Antibody Fv variants against a VapB-type antitoxin

The target is a VapB-type antitoxin from Vulcanisaeta.

Target sequence: MSIDIPEEIRRIVEEITINKLSDIKGKTETLSFVDSVIEELRKRGINLNDDLEAMVRPYIVDILWTLRKRGTVSMDDDLLHFSVTKQGS

Starting Fv, with each chain numbered sequentially: VH: QVQLQQSGPRLVRPSQTLSLTCAISGDSITGIFDLWSWIRQSPSRGLEWLGRTYNQLIWLNDYAVSVKSRITVNPDTSRNQFTLQLNSVTPEDTALYYCAREVSKSLVSGSIRVDYWGQGTLVTVSS VL: QSALTQPASVSGSPGQSITISCTGTSSNIGFSDSVNWYQQHPDKAPKVLLYEVTKRASGVSSRFSGSKSGNTASLTISGLQAEDQADYHCSSVTDNGRTVFGGGTKLTVL

Here is the predicted structure of the unmutated complex.
């Protein structure tokens, strides 16, 4: 049986990730951001066992990578930090 | 219940700009899984996706290659609407124009479908 | 030219099964499972019938089924009924995120 992120949890991860990204105010360490999303999931009562967390963490990075390709996020050459592209006023 | 209500002129002269508006009720234009699109239909080309606007931290656009030099799709968040502007029209732009909501399954994997269509506006481009 | 190729017309008798093909490329149908089918009756907007290759929209009869193999998707209608007479459009999403449609298929129920 494959271990996939349940669709309901995936959507919550995506919503939390976007909400937290909207609050980013500068250069941000990627792994610290991922930790903050995981912490928010737990605060909301999501039961993250080790196997599910092991899938959710790289999925958050996949979201960042997708947004980078769309121009919403930019990452430094070392890929350890990112910033959010501001909407033109 | 989401509804899409279209408005705009039905006759446009060649070289002018075709402008249509789509008003959204029953949903907010700012949802991160919703993409707001224009699609047209003609006997010669069938359904033709023109482009979309959507909000994923910033407002983004995707446009069909065939019209990307002439098309603009803009949100109007204060009115919960989005617009189509198609510049420099010719009689070949004569078609039934639909606004539409496309929905995405996820931000990462692009499983996208149209789940709501406007009623359609027949736009004729003629002198 | 439509990005996806469908037969222009298909016909069948009541009670029969028919299949409508939709052929694209490795950059659209072959790229992902974002393959959708829309039914359109005369003078009406299209409505989603199937999505993600096989999933039926709410209220859609189990007589409608979908599949894909390689770059070709298929819509199968079993137990054909008069109300199935309509235009059928396939769509997919390209590897750069754009929606594309087939040319449409007119289904005639004899």
């Amino acid at each position: 049986m494959s271990i996939d992120i349940p669709e309901e949890i995936r959507r919550i991860v995506e919503e939390i990730t976007i909400n937290k990204l909207s609050d980013i105010k500068g250069k941000t360490e990627t792994l610290s951001f991922v930790d903050s999303v995981i912490e928010e999931l737990r605060k909301r009562g999501i039961n993250l066992n080790d196997d599910l967390e092991a899938m959710v963490r790289p999925y958050i990075v996949d979201i960042l990578w997708t947004l980078r390709k769309r121009g919403t996020v930019s990452m430094d050459d070392d890929l350890l930090h990112f910033s959010v592209t501001k909407q033109g006023s | 219940q989401v509804q899409l209500q279209q408005s705009g002129p039905r006759l446009v002269r060649p070289s002018q700009t075709l402008s249509l508006t789509c008003a959204i009720s029953g949903d907010s234009i700012t949802g991160i899984f919703d993409l707001w699109s224009w699609i047209r239909q003609s006997p010669s080309r069938g359904l033709e996706w023109l482009g979309r606007t959507y909000n994923q931290l910033i407002w983004l656009n995707d446009y069909a290659v065939s019209v990307k030099s002439r098309i603009t799709v803009n949100p109007d968040t204060s009115r919960n609407q989005f617009t189509l502007q198609l510049n420099s029209v010719t009689p070949e732009d004569t078609a039934l124009y639909y606004c539409a909501r496309e929905v995405s399954k996820s931000l990462v994997s692009g499983s996208i479908r149209v789940d709501y269509w406007g009623q359609g506006t027949l736009v004729t481009v003629s002198s | 030219q439509s990005a996806l190729t469908q037969p222009a017309s298909v016909s069948g008798s009541p009670g029969q099964s028919i299949t409508i093909s939709c052929t694209g490329t490795s950059s659209n149908i072959g790229f992902s499972d974002s393959v959708n089918w829309y039914q359109q009756h005369p003078d009406k907007a299209p409505k989603v019938l199937l999505y993600e290759v096989t999933k039926r929209a709410s209220g859609v009869s189990s007589r409608f089924s979908g599949s894909k193999s390689g770059n070709t998707a298929s819509l199968t209608i079993s137990g054909l009924q008069a109300e199935d007479q309509a235009d059928y459009h396939c769509s997919s999403v390209t590897d750069n995120g754009r929606t594309v449609f087939g040319g449409g298929t007119k289904l005639t129920v004899l």

Every structure and every effect on binding described here is a computational prediction, not a measurement.

Step 1. Light G97E, in CDR-L3, is predicted to be advantageous relative to the starting design. Light Gly97 has no lasting contact with the target, whereas the glutamate forms a salt bridge with target Arg70. The gain probably comes from placing a negative charge within reach of that arginine. This variant becomes the current lead.

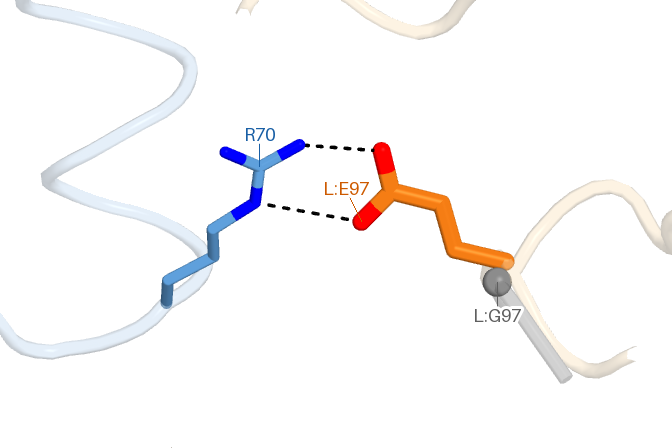
Light G97E beside target Arg70, with the old side chain in gray, the new one in orange and the target in blue. Each close-up shows one of several predicted models, with close polar atoms joined by dashes; a bond that most other predictions lack is treated as absent in the text.

Step 2. Heavy G31E, in CDR-H1, is predicted to be tolerated, with essentially no change from the current lead. Neither glycine nor glutamate engages the target consistently here, so the added charge appears to find no partner. The mutation is not kept.

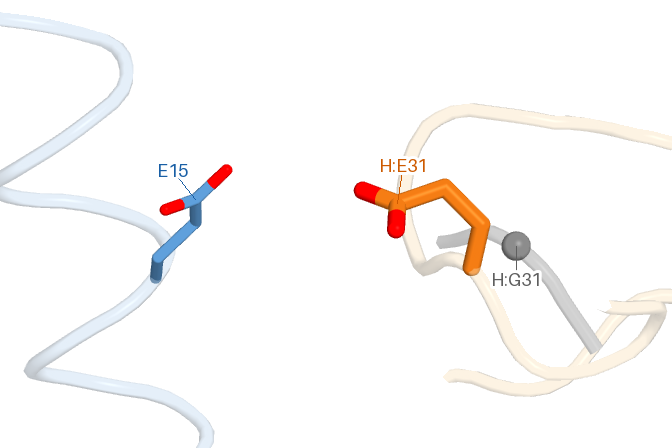
Heavy G31E, shown with target Glu15.

Step 3. With heavy L57S in CDR-H2 and heavy S111L in CDR-H3, predicted affinity is higher. Heavy Leu57 rests against target Ile18, Leu21, Ser22 and Thr72, while the smaller serine only grazes these residues and target Val84. Heavy position 111 has no persistent target contact before or after. The contacts do not explain the gain: leucine may fit its patch awkwardly, or heavy Leu111 may act through the shape of its loop, and neither mutation can be credited alone. Both pass into the current lead.

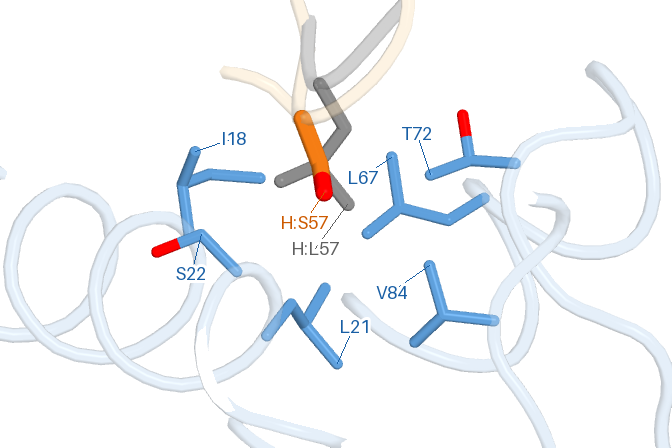
Heavy L57S among target Ile18, Leu21, Ser22, Thr72 and Val84.

Step 4. Heavy L107E, in CDR-H3, is predicted to be severely damaging. Heavy Leu107 lies against target Glu14 and Ile18 and makes backbone hydrogen bonds with target Glu14 and Arg70. The glutamate retains the packing and trades the backbone bond to target Arg70 for a salt bridge, but it also brings a negative charge close to target Glu14. Elsewhere, heavy Gln56 loses its backbone hydrogen bond with target Thr72, and heavy Ile58 leaves target Thr85. Repulsion and a disturbed CDR-H2 likely outweigh the new ion pair. The current lead keeps its leucine.

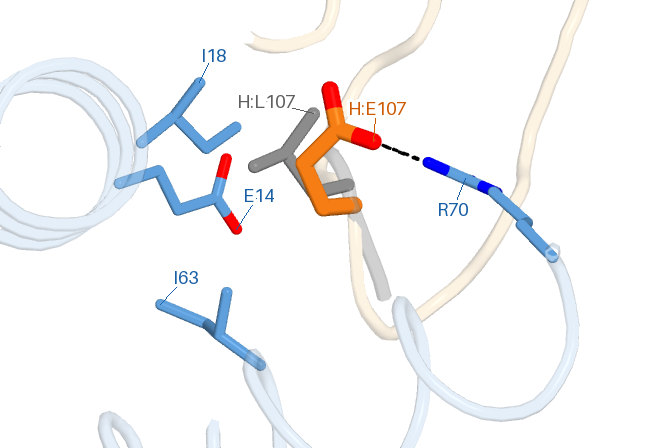
Heavy L107E with target Glu14, Ile18, Ile63 and Arg70.

Step 5. Heavy V108K, in CDR-H3, makes predicted affinity much lower. Heavy Val108 nestles against target Tyr59, Asp62 and Ile63 on a helix. The lysine variant cannot be placed reliably on the target, so its contacts are unknown. A long, charged side chain is plausibly a poor substitute for a compact nonpolar one here, even with an aspartate nearby. Valine stays.

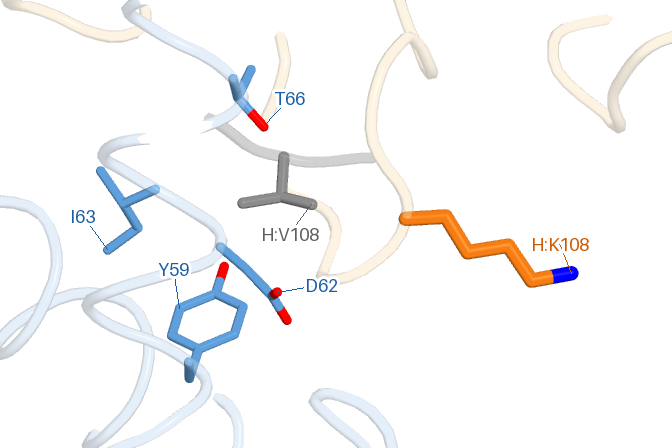
Heavy V108K, laid onto the earlier design's pose, with target Tyr59, Asp62, Ile63 and Thr66.

Step 6. Heavy Y54L in CDR-H2, combined with heavy V108F, is predicted to be strongly damaging. Heavy Tyr54 brushes target Arg70, and the leucine gives up even that. Heavy Phe108 keeps the valine's partners and extends to target Thr66. Heavy Ser104 gains a backbone hydrogen bond with target Arg11, but heavy Leu60 comes away from target Arg70. The bulky ring may shift how the Fv sits, although the loss of the tyrosine could matter as well. Neither mutation is kept.

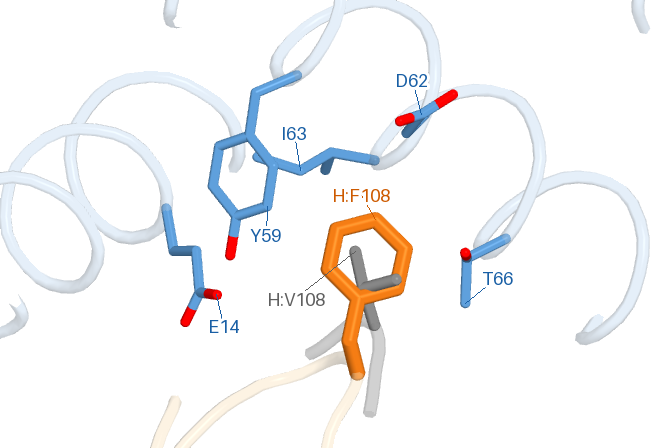
Heavy V108F with target Tyr59, Asp62, Ile63 and Thr66.

Step 7. For heavy L107Q, predicted affinity is lower. The glutamine preserves the leucine's backbone hydrogen bonds and its packing against target Glu14, and adds a hydrogen bond to target Arg70. It no longer covers target Ile18, however. The links from heavy Gln56 to target Thr72 and from heavy Leu60 to target Arg70 also disappear. Since a neutral polar residue falls short too, the leucine's nonpolar surface seems valuable in its own right. The current lead is unchanged.

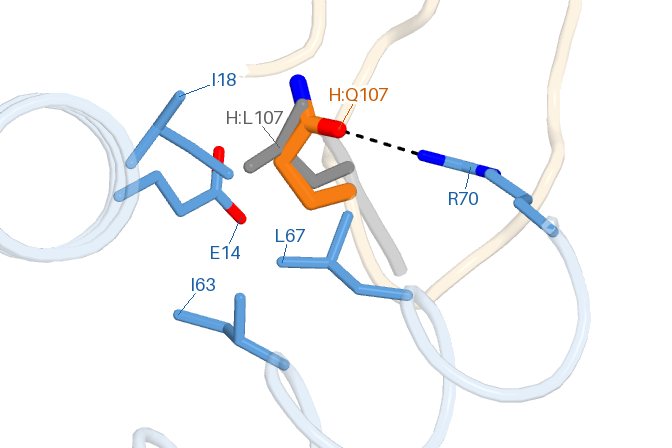
Heavy L107Q with target Glu14, Ile18, Ile63, Leu67 and Arg70.

Step 8. Pairing heavy L60D in CDR-H2 with heavy L107F is predicted to be highly damaging. In the current lead, heavy Leu60 leans on target Arg70 and heavy Leu107 on target Glu14 and Ile18. The variant has no dependable binding pose, so nothing shows that the aspartate pairs with the arginine. Lost packing at heavy position 60, crowding at heavy position 107, or both could be responsible. The pair is dropped.

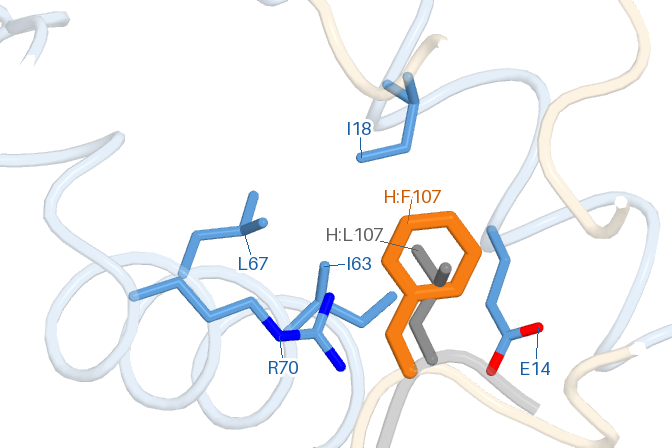
Heavy L107F with target Glu14, Ile18, Ile63, Leu67 and Arg70.

Step 9. Heavy F33I in CDR-H1 and heavy V108I together give lower predicted affinity. The ring of heavy Phe33 spans target Arg11, Glu14 and Glu15, whereas isoleucine only skims target Glu14. Heavy Ile108 holds on to target Tyr59 and Ile63 but exchanges target Asp62 for Thr66. Heavy Ile32, Gln56 and Ser106 gain packing with target Glu14, Arg70 and Arg10, respectively, while heavy Leu60 loses target Arg70. Removing the broad aromatic surface is a plausible cost, but it cannot be separated from the CDR-H3 change. Neither mutation is carried forward.

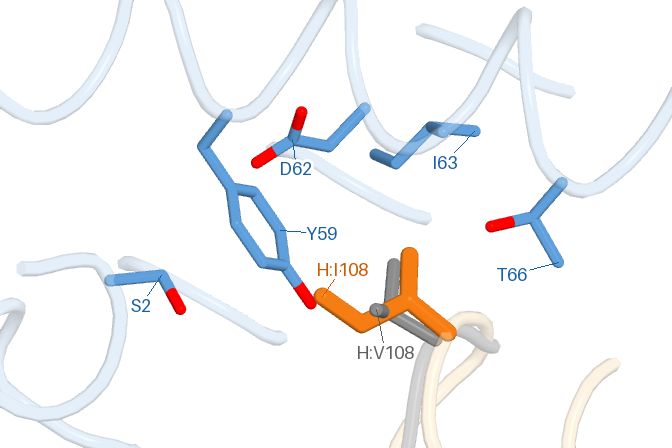
Heavy V108I with target Tyr59, Asp62, Ile63 and Thr66.

Step 10. Heavy S57M, along with heavy S106N in CDR-H3, is predicted to be damaging. The methionine makes firmer contact than serine with target Leu21, Thr72 and Val84. Heavy Ser106 lightly touches target Arg10, Glu14 and Tyr59, and the asparagine settles against target Arg10. These closer contacts do not account for the decline. Heavy Ile58 does lose target Thr85, which may mean that the long methionine displaces its neighbour, though either mutation could be the cause. Both serines remain in the current lead.

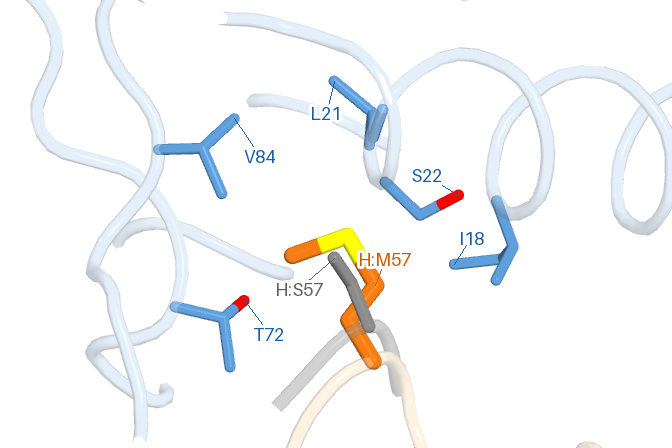
Heavy S57M among target Ile18, Leu21, Ser22, Thr72 and Val84.

Step 11. With heavy I32K, in CDR-H1, predicted affinity is far lower. Heavy Ile32 sits against target Glu15 and Ile18. The lysine still meets target Ile18 and hydrogen-bonds to target Asn19, but it gives up the packing with target Glu15 and forms no salt bridge to it. Heavy Val108 also parts from target Asp62. A branched nonpolar side chain apparently suits this helix face better than a flexible charged one, and isoleucine is retained.

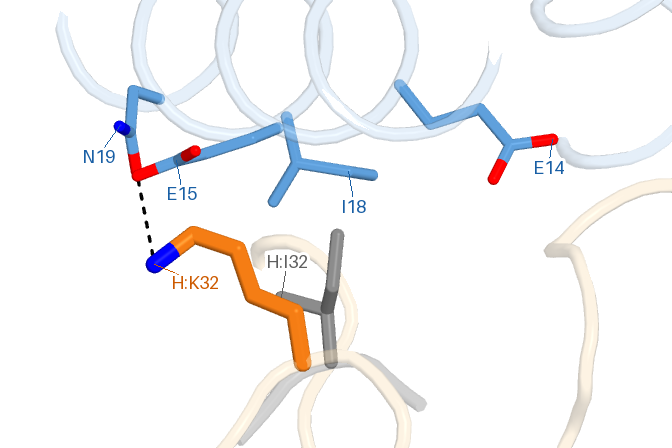
Heavy I32K with target Glu14, Glu15, Ile18 and Asn19.

Step 12. Heavy Y54F plus heavy L107R is predicted to be very damaging. No trustworthy pose emerges, so the fate of the contacts from heavy Leu107 to target Glu14, Ile18 and Arg70 is unknown, as is that of the faint one from heavy Tyr54 to target Arg70. The first mutation removes only a hydroxyl, while the second would bring a large positive side chain near target Arg70. That makes the arginine the likelier cause, though this step does not isolate it. Both are set aside.

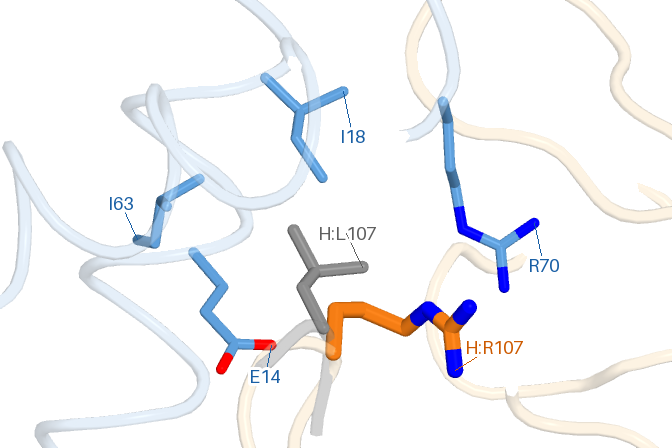
Heavy L107R with target Glu14, Ile18, Ile63 and Arg70.

Step 13. Heavy I58L in CDR-H2 and light E97D leave predicted affinity lower. Heavy Leu58 meets the same target residues as the isoleucine: Thr72, Thr85 and Gln87. Light Asp97, a methylene shorter than glutamate, loses the salt bridge and hardly reaches target Arg70. Insufficient reach is the simplest reading and agrees with step 1, although altered branching at heavy position 58 may contribute. The current lead stands.

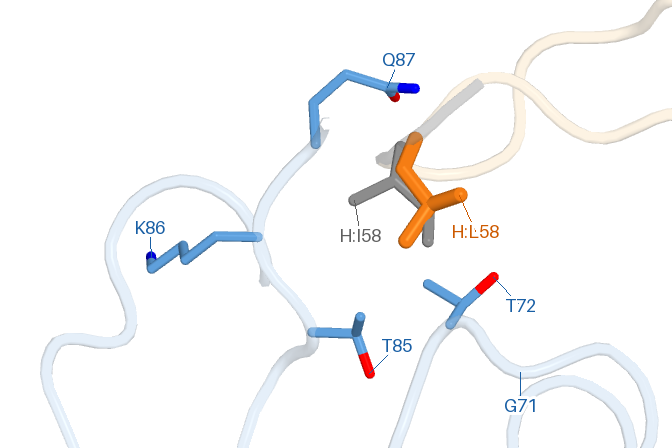
Heavy I58L with target Gly71, Thr72, Thr85, Lys86 and Gln87.

Step 14. Heavy Q56K, in CDR-H2, is predicted to be severely damaging. Heavy Gln56 contacts target Leu67, hydrogen-bonds to target Arg70 and makes a backbone hydrogen bond with target Thr72. The lysine keeps the first and last of these, but in place of the bond to the arginine it sets a positive charge beside it. Swapping a hydrogen bond for repulsion probably explains the drop, which new packing between heavy Ser106 and target Arg10 does not offset. Glutamine stays.

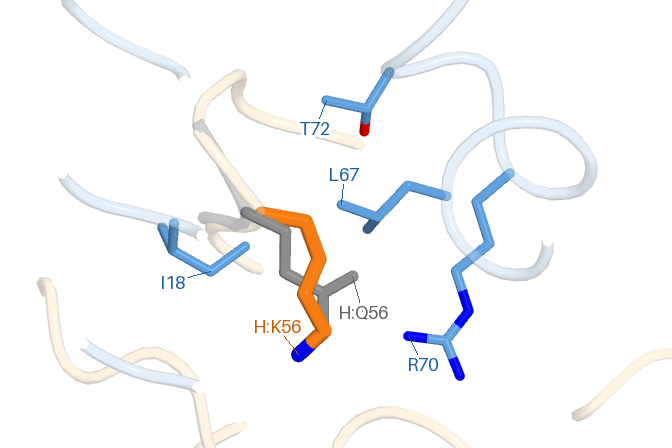
Heavy Q56K with target Ile18, Leu67, Arg70 and Thr72.

Step 15. Heavy S57V is predicted to be advantageous. Where serine makes only glancing contact, valine fits against target Ile18, Leu21 and Thr72. Its short, branched side chain likely covers this largely nonpolar patch without the length of leucine or methionine. That reading is consistent with steps 3 and 10, though each involves a second mutation. Heavy Val57 joins the current lead.

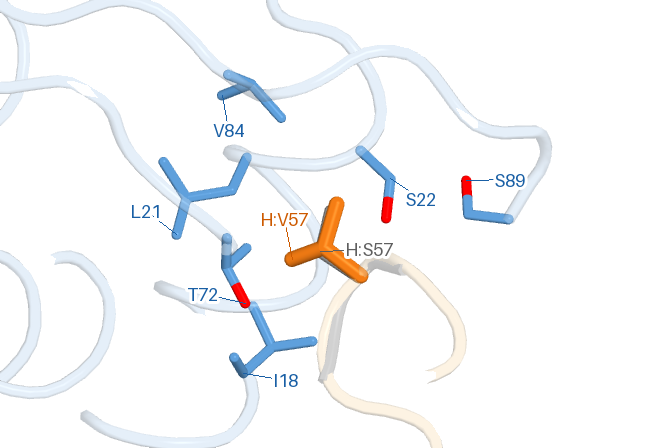
Heavy S57V among target Ile18, Leu21, Ser22, Thr72 and Val84.

Step 16. After heavy L60W, predicted affinity is much lower. The tryptophan abandons the leucine's contact with target Arg70 and lies over target Gly71 and Thr72, hydrogen-bonding to the latter. Heavy Gln56 loses its backbone bond with target Thr72, and heavy Ile58 loses target Thr72 and Thr85. The large indole seems to make its contacts at the expense of the rest of CDR-H2. The mutation is not adopted.

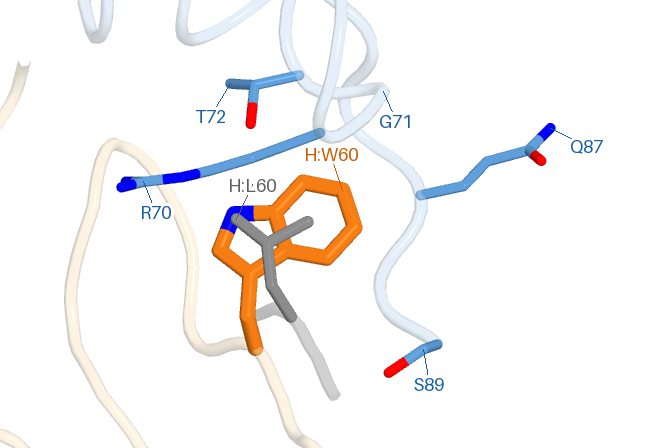
Heavy L60W with target Arg70, Gly71, Thr72 and Gln87.

Step 17. Heavy V108R is predicted to be damaging. Like valine, the arginine contacts target Tyr59, Asp62 and Ile63, and it adds a salt bridge to the aspartate. That pairing may be why the penalty is milder than for lysine in step 5, but it apparently does not repay the cost of confining a long, charged side chain on a partly nonpolar surface. The current lead keeps heavy Val108.

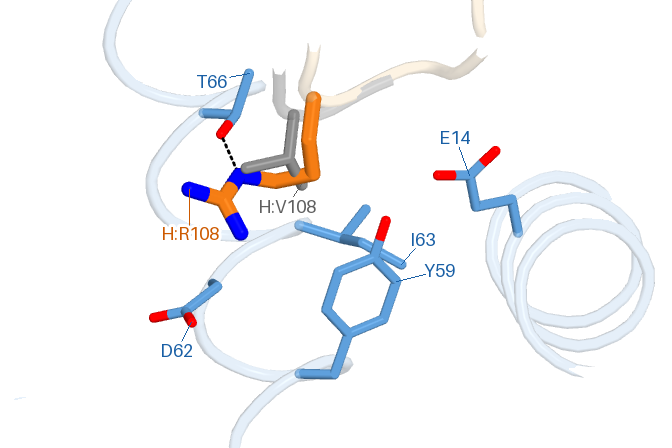
Heavy V108R with target Tyr59, Asp62, Ile63 and Thr66.

The best design overall is the lead from step 15. It differs from the start by light G97E, heavy L57V and heavy S111L. Its predicted affinity is much higher than that of the starting Fv, and its interface is modelled with confidence.

Final Fv: VH: QVQLQQSGPRLVRPSQTLSLTCAISGDSITGIFDLWSWIRQSPSRGLEWLGRTYNQVIWLNDYAVSVKSRITVNPDTSRNQFTLQLNSVTPEDTALYYCAREVSKSLVSGLIRVDYWGQGTLVTVSS VL: QSALTQPASVSGSPGQSITISCTGTSSNIGFSDSVNWYQQHPDKAPKVLLYEVTKRASGVSSRFSGSKSGNTASLTISGLQAEDQADYHCSSVTDNERTVFGGGTKLTVL

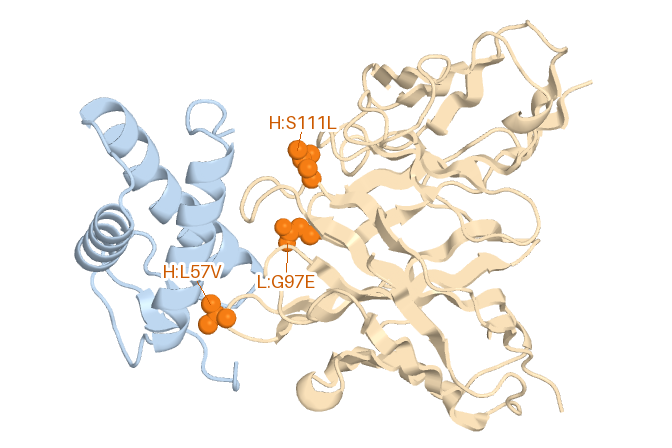
The whole final complex, with the target in pale blue, the binder in pale orange and the side chains that differ from the start as orange spheres.

The predictions favor a binder that surrounds target Arg70 with complementary partners. Light position 97 does best with glutamate, an acid long enough to form the salt bridge. Heavy Gln56 supplies a neutral hydrogen-bonding group, heavy Leu60 a medium-sized nonpolar surface and heavy Leu107 a backbone hydrogen bond.

Around that arginine, they favor nonpolar side chains of closely matched size. Heavy Ile32, Phe33 and Leu107 cover the target helix from Arg11 to Ile18. Small, branched valines suit heavy position 57, against target Ile18, Leu21 and Thr72, and heavy position 108, against target Tyr59, Asp62 and Ile63. Heavy Ile58 extends the interface to target Thr85 and Gln87. Heavy Leu111 is carried along without evidence of a contribution of its own.

The predictions disfavor positive charge at heavy positions 32, 56 and 108, polar or charged replacements for heavy Leu107, and tryptophan at heavy position 60. Phenylalanine at heavy position 107 or 108 also fares poorly, though it is tried only alongside other mutations. A new salt bridge or hydrogen bond is expected to help when it adds to the existing fit, as at light position 97, but not when it displaces nonpolar packing or brings like charges together.